# Mutations in a minibinder designed against endodeoxyribonuclease RusA

The target is endodeoxyribonuclease RusA from Sphingomonadaceae.

Target sequence: MTPLSLPWPPKELNPNSTAPLRAKMSAKKSYRELCWGLSLSRKGSVPDGPLRLILTFCPPDRRARDDDNMLASFKHGRDGLALALGINDGRFRTSFTVGDVVPGGAVLVEVEPA

Starting minibinder: QNEPREVSRRTFRRVLRRELRKHPEYRDASLAEFRRAEAAGEAGWIRIKRRFFALHQGRYQIIPLN

Computed backbone of the complex, before any changes:
């Protein structure tokens, strides 16, 4: 499966965000739907059985970032990805790394047999 | 069945403008934010009804939603 590139999570989704609740809820829904739509091209490419989800977080700049906050910010994008691929949380284990800075940021996704 | 369609920037802009004429309630805030993101080389997206118009890493995609 060719790696999939998803957009960096909106800042409203960072656990430290002070955005109003309405804006956070809107960002969660929008990001989940976007990641769902972007992942549909990979439906049917997923192997049967246990899976490993490999995430590479490529930040938009050099600011120091908390790994837990990056994962939390991506949560709803991951939900969209899983829905598009037809997989549930029980089928995969997740690993992640922090990659190079790229303009605008990205979250790279690979799915492989566990 | 949904499937992302990658298009040229010209096609993307043409289809986006057409949809915004049909649905002007999406025009002001969403378009301004998208243009800012595009100018900054960042990801940007606009949902208009059942479609996402997305830019990410220089790729323009139109994504139908059901």
């Amino acid at each position: 499966m060719t790696p999939l590139s998803l957009p960096w999570p909106p800042k409203e989704l960072n656990p430290n965000s002070t955005a109003p609740l309405r804006a956070k809820m809107s960002a969660k829904k929008s990001y989940r739907e976007l990641c769902w739509g972007l992942s549909l091209s990979r439906k049917g490419s997923v192997p049967d059985g246990p899976l490993r989800l490999i995430l590479t977080f490529c930040p938009p700049d050099r600011r120091a970032r908390d790994d837990d906050n990056m994962l939390a910010s991506f949560k709803h994008g991951r939900d969209g990805l899983a829905l598009a691929l037809g997989i549930n949380d029980g089928r995969f284990r997740t690993s992640f790394t922090v990659g190079d800075v790229v303009p605008g940021g990205a979250v790279l996704v690979e799915v492989e047999p566990a | 069945q949904n499937e992302p369609r990658e298009v040229s920037r010209r096609t993307f802009r043409r289809v986006l403008r057409r949809e915004l004429r049909k649905h002007p309630e999406y025009r002001d805030a969403s378009l301004a934010e998208f243009r800012r993101a595009e100018a900054a080389g960042e990801a940007g997206w606009i949902r208009i009804k059942r479609r996402f118009f997305a830019l990410h890493q220089g790729r323009y995609q139109i994504i139908p939603l059901n």

All structures and binding outcomes described here are computed predictions, and none has been measured.

## H56D and Q61G

The first candidate, with binder mutations H56D and Q61G, ranks far worse than the starting design. The original H56 hydrogen-bonds to target S5 and the backbone of L6, and packs against S5, L6, P7 and A106. Q61 only grazes target L38. The candidate cannot be placed reliably, perhaps because a short, charged aspartate replaces a ring in this largely nonpolar site, though glycine could also loosen the binder strand.

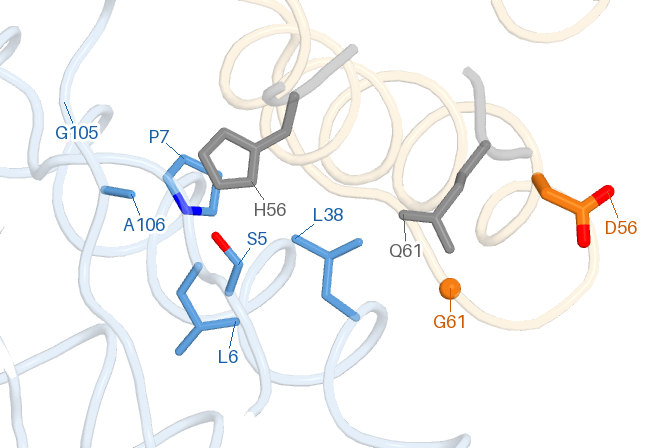
H56D and Q61G overlaid on the earlier pose near target S5, L6, P7 and L38, with old side chains gray, new ones orange and target residues blue. Here and below, any dashes link polar atoms that lie close in one sampled model; the text follows the consensus of the predictions, so the two can differ.

## H56Y and I63E

With H56Y and I63E, the modelled interaction gets much weaker, and no dependable pose emerges. Tyrosine is aromatic but lacks the ring nitrogens through which histidine makes hydrogen bonds. Glutamate puts a charge where binder I63 lay against target G37 and L38. Either could be responsible.

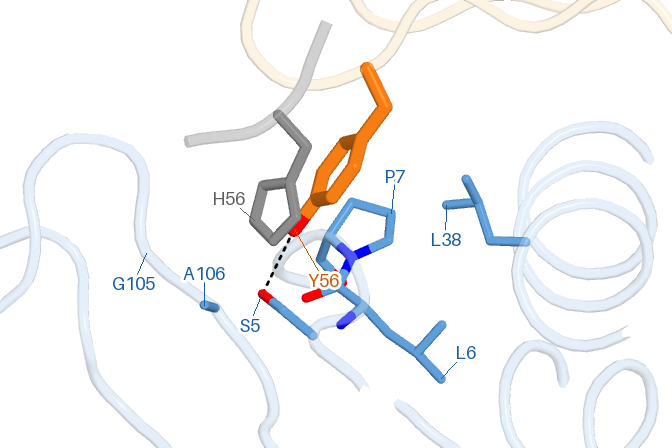
H56Y beside target S5, L6, P7 and A106.

## E42R and R51L

E42R together with R51L ranks far better. Binder E42 rested on target G104, whereas R42 makes no lasting contact, and position 51 makes none before or after.

The pose shifts, however. Binder W45 leaves target P7 and P10, gaining packing on E33 and a hydrogen bond to the backbone of S30. Binder F52 gains target W36, while binder P4 loses L38. The gain may come from this reseating on the target helix, but neither mutation can be credited alone. Both are carried forward in the parent sequence, the best design so far.

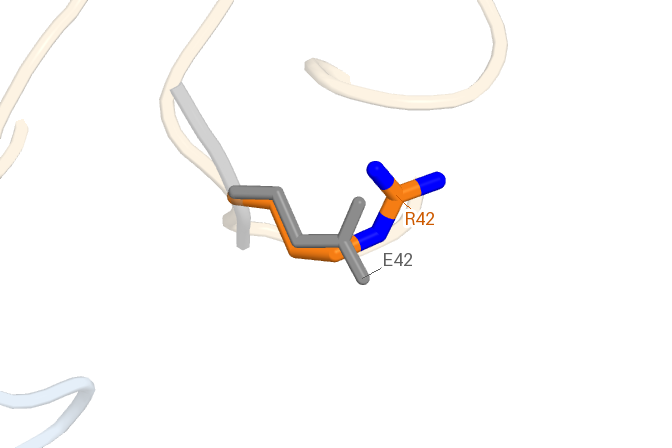
E42R with the old binder overlaid on the new pose, and no target residue near enough to draw.

## F52M and Q57F

Combining F52M and Q57F makes the modelled interaction much weaker. In the parent sequence, F52 lies on target E33, W36 and G37, and Q57 hydrogen-bonds to target S5. Methionine gives up the flat ring, and phenylalanine cannot make that hydrogen bond, which may explain why the pose is now uncertain.

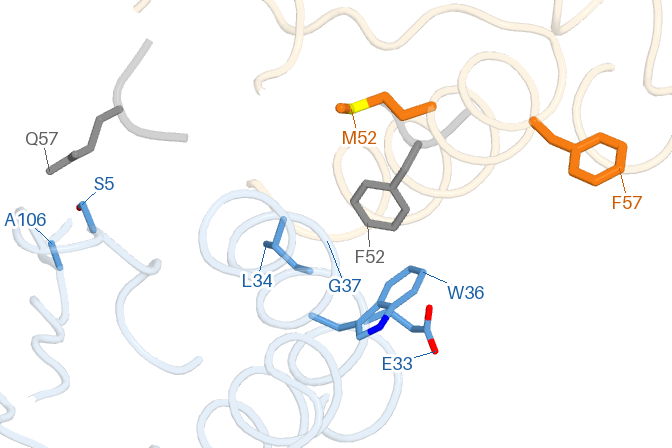
F52M and Q57F overlaid on the earlier pose near target S5, E33, W36 and G37.

## R35L and W45Y

The candidate carrying R35L and W45Y ranks better. Binder position 35, in a helix, has no persistent target contact with either residue. Y45 keeps the tryptophan's packing on target S30, E33 and L34, but exchanges its hydrogen bonds to S30 for one to E33. A ring with a hydroxyl plausibly suits this mixed polar and nonpolar surface, although R35L may contribute indirectly. Both mutations enter the parent sequence.

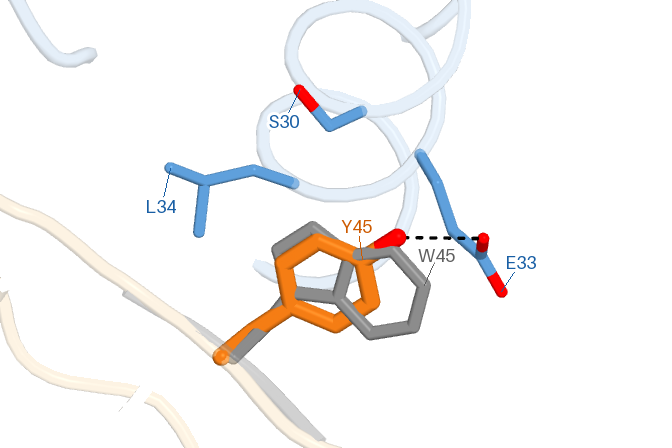
W45Y against target S30, E33 and L34.

## R47N and I63L

R47N with I63L ranks far below the parent sequence. Binder R47 only brushed target E33 and W36, and N47 has no steady contact. I63 lay at the edge of target G37 and L40, while L63 packs on L40. These small changes hardly explain the drop, though losing a positive charge near E33 could matter.

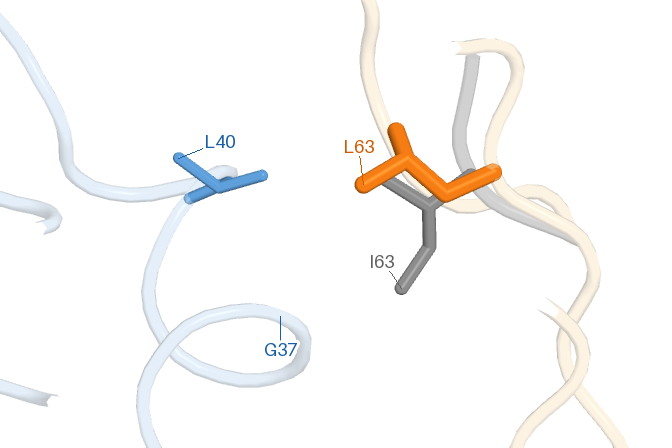
I63L beside target G37 and L40.

## F52L and Q61Y

The modelled interaction weakens sharply with F52L and Q61Y. L52 packs on target E33 and L34, losing the phenylalanine's contacts with W36 and G37. Y61 packs on target L38, which glutamine only grazed. Target E33 gains a salt bridge with binder R47 but loses its packing and hydrogen bond with Y45, and binder H56 trades target L38 for A106. The new contacts apparently do not compensate for those lost.

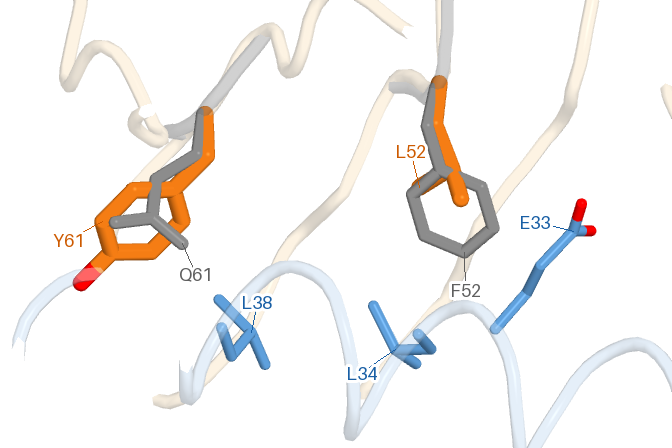
F52L and Q61Y near target E33, L34 and L38, with the old binder overlaid on the new pose.

## A43T and F52Y

A43T plus F52Y ranks far worse and yields no trustworthy pose. Binder A43 packs on target P7, where branched threonine needs more room. Tyrosine keeps the ring at position 52 but adds a hydroxyl, which may be hard to accommodate against the target helix.

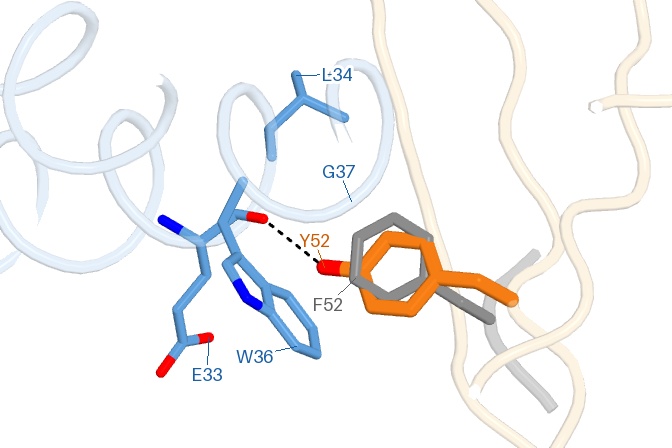
F52Y beside target E33, L34, W36 and G37.

## K49R and Q61Y

Pairing K49R with Q61Y gives a much weaker modelled interaction. Binder position 49 remains without stable target contact, and Y61 again packs on target L38. The contacts do not explain the loss, but Q61Y now appears in a poorer candidate even with F52 intact.

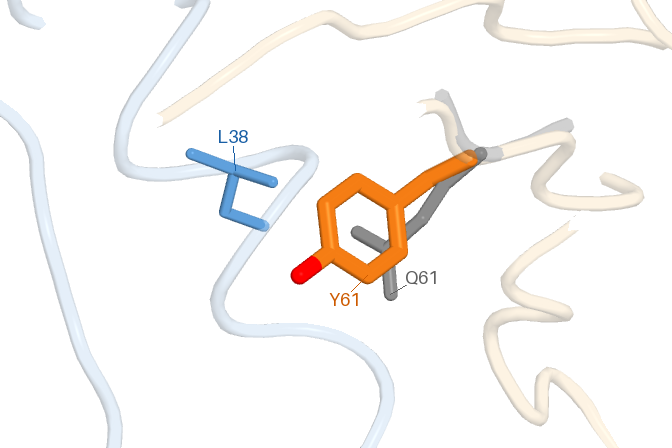
Q61Y next to target L38.

## N2E and Y45D

With N2E and Y45D, the candidate ranks far worse and cannot be positioned with confidence. Binder N2 packed on target L40, an unpromising neighbour for a charge. Aspartate at position 45 removes the ring that covered target S30, E33 and L34, and would probably repel E33, the tyrosine's hydrogen-bond partner.

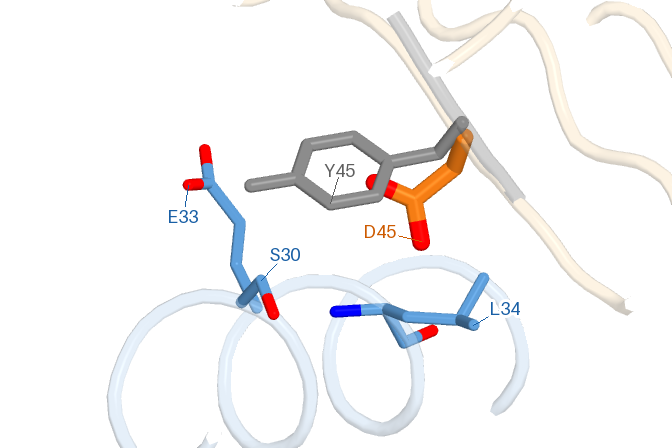
Y45D overlaid on the earlier pose near target S30, E33 and L34.

## A43Y and F52I

A43Y and F52I leave the modelled interaction much weaker, with no reliable pose. Tyrosine may crowd the spot where alanine meets target P7. Isoleucine is hydrophobic but lacks the flat face that F52 lays over target G37, a residue with no side chain.

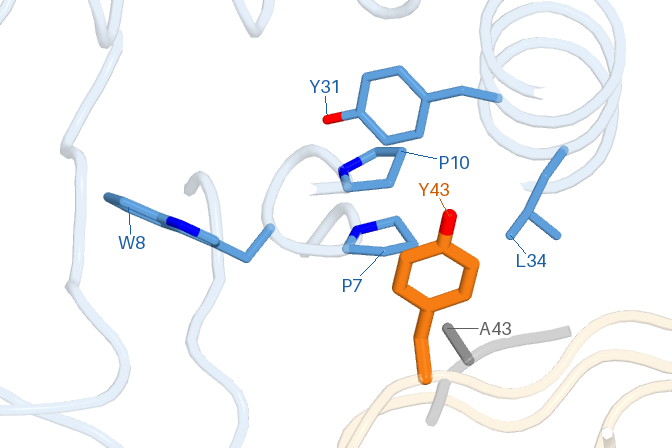
A43Y among target P7, W8, P10, Y31 and L34.

## F52Y and L65F

F52Y alongside L65F ranks far worse, and the binder's placement is unresolved. Both original residues pack on target W36, and both replacements are larger, so crowding is possible. F52Y has now fared poorly with different partners, which casts suspicion on its hydroxyl without isolating it.

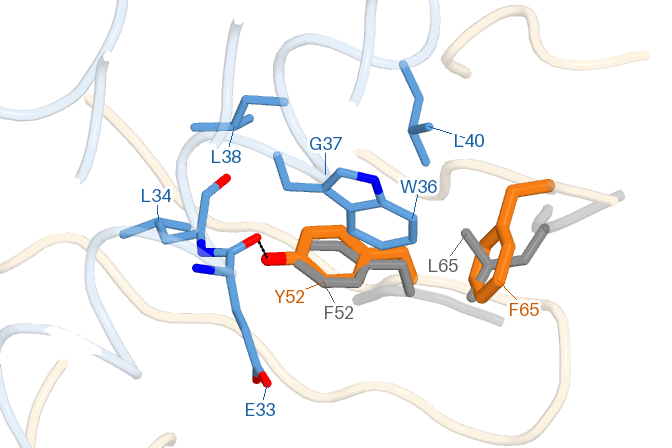
F52Y and L65F near target E33, W36, G37 and L40.

## Y45M and L65V

The modelled interaction is much weaker with Y45M and L65V. M45 still packs on target S30, E33 and L34 but loses the hydrogen bond to E33. V65 keeps target W36 and adds L40, while binder R47 and A54 gain packing on target W36 and L38, respectively. The drop despite this added packing suggests that the tyrosine's ring or hydroxyl matters, though L65V may share responsibility.

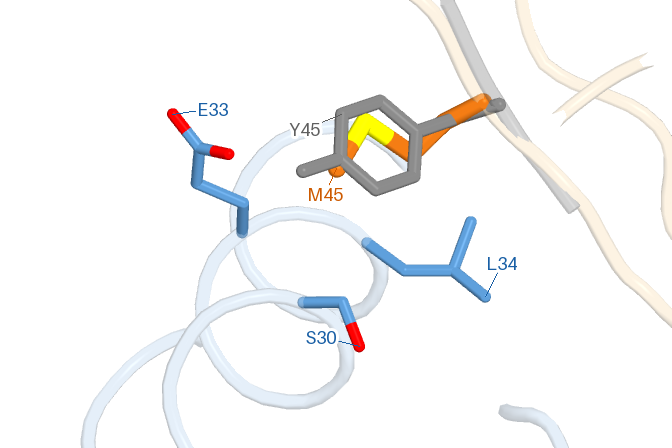
Y45M against target S30, E33 and L34.

## A43P and F52N

The A43P and F52N candidate ranks far lower, without a credible pose. Proline constrains the binder loop facing target P7. Small, polar asparagine probably cannot replace the phenylalanine's packing across target E33, W36 and G37.

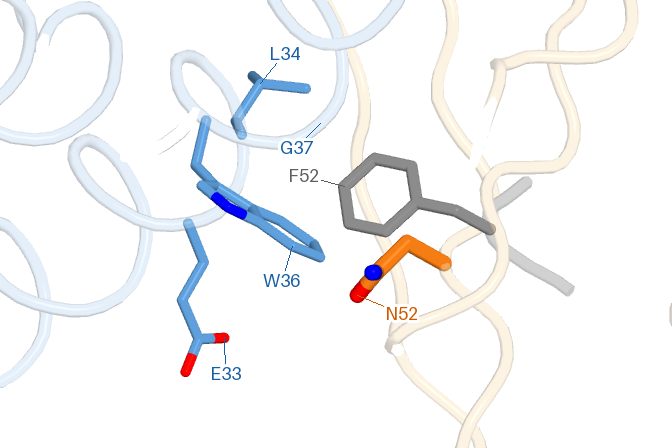
F52N beside target E33, L34, W36 and G37.

## N2H and F52L

N2H with F52L greatly weakens the modelled interaction. H2 loses the asparagine's contact with target L40, and L52 packs only on target L34. As in the earlier F52L candidate, binder R47 forms a salt bridge with target E33, binder I63 gains G37, and binder H56 trades L38 for A106. The repetition suggests that leucine at position 52 drives this rearrangement.

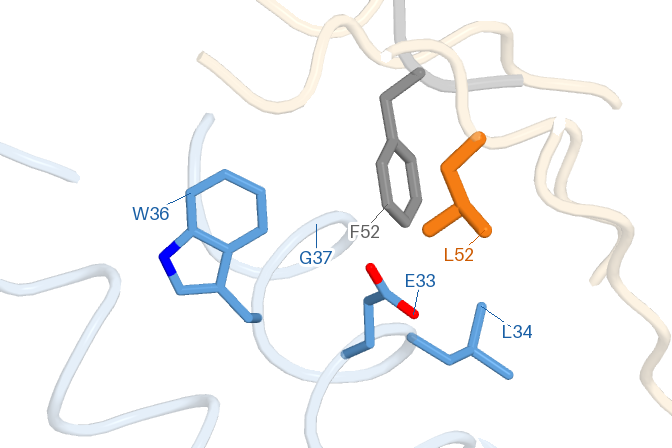
F52L near target E33, L34, W36 and G37.

## A43F and F52L

A43F combined with F52L ranks far worse. Unlike the other F52L candidates, this one has no convincing pose. A bulky ring in place of alanine at target P7 may compound the loss of the ring at target W36 and G37.

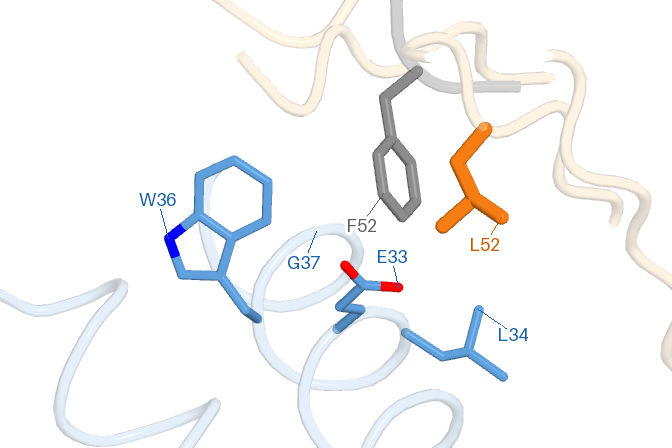
F52L alongside target E33, L34, W36 and G37.

## G44N and F52Q

Under G44N and F52Q, the modelled interaction becomes much weaker and the pose is undetermined. Binder G44 only skims target L34 and may leave little room for a side chain. Glutamine substitutes a flexible, polar group for the ring at position 52, probably a poor match for target W36 and G37.

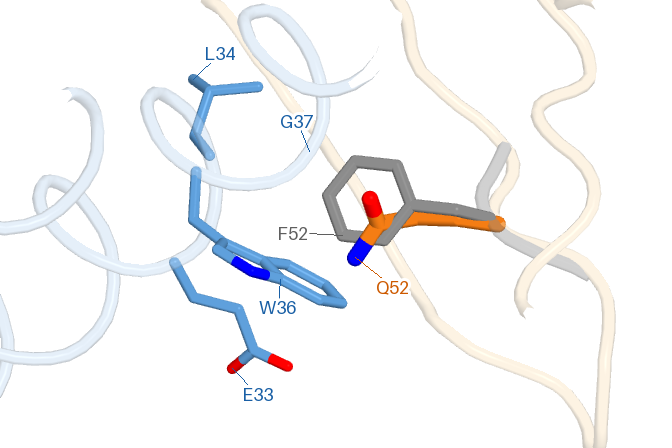
F52Q overlaid on the earlier pose near target E33, L34, W36 and G37.

## H56Q and I63V

H56Q with I63V ranks far worse. Q56 preserves the hydrogen bonds to target S5 and the L6 backbone, and packs on L6, P7 and L38, though no longer on S5. V63 packs on target L40, and binder Q57 gains a hydrogen bond to the backbone of target G105. With so much retained, the cause is unclear, but the histidine ring's shape may matter beyond its hydrogen bonding.

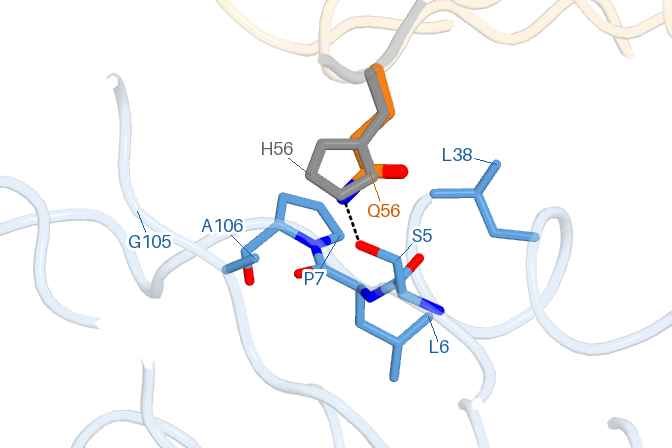
H56Q beside target S5, L6, P7 and L38.

## A43P and I63Q

Introducing A43P and I63Q gives a far weaker modelled interaction. P43 still packs on target P7, and Q63 packs on target L40, which isoleucine only brushed. The contacts offer no explanation. Proline may strain the binder loop, or the binder strand may favor isoleucine.

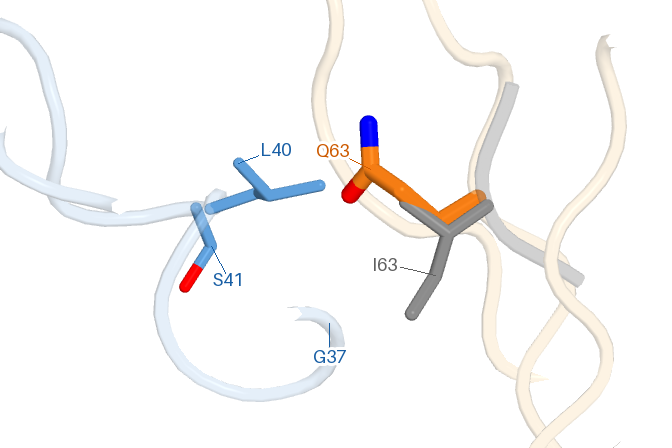
I63Q near target G37, L40 and S41.

## The final design

The best design overall adds R35L and W45Y to E42R and R51L. It ranks far better than the start, and its interface is predicted with confidence.

Final sequence: QNEPREVSRRTFRRVLRRELRKHPEYRDASLAEFLRAEAAGRAGYIRIKRLFFALHQGRYQIIPLN

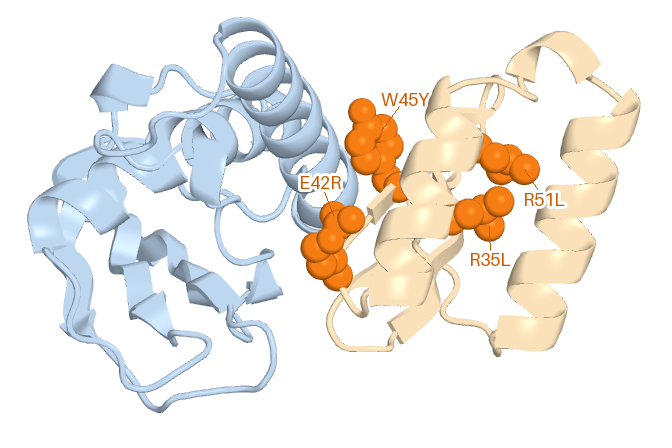
The final complex, with the target pale blue, the binder pale orange and side chains that differ from the start as orange spheres.

## What the predictions favor

The predictions favor a binder that covers the target's helical surface from S30 to S41 and reaches the segment from S5 to P7. Binder positions 45, 52 and 56 carry the core of this interface. Position 45 does best with tyrosine, which packs on target S30, E33 and L34 and hydrogen-bonds to E33. Position 52 favors phenylalanine over target E33, W36 and G37: every candidate with an aliphatic, polar or tyrosine replacement ranks far worse. Position 56 favors histidine, which combines packing with hydrogen bonds to target S5 and the L6 backbone.

Around this core, the predictions favor a small alanine at binder position 43 against target P7, glutamine at 57 to hydrogen-bond with S5, and leucine at 65 on W36. Binder N2 and P4 rest on target L40 and S41. R35L, E42R and R51L are retained without steady target contacts of their own.

The changes to avoid are aspartate at binder position 45 or 56, bulk or proline at 43, tyrosine at 61, and replacement of F52 or I63. Added packing or a new salt bridge does not by itself signal stronger predicted binding. Because all mutations come in pairs, each preference at a single position remains an inference.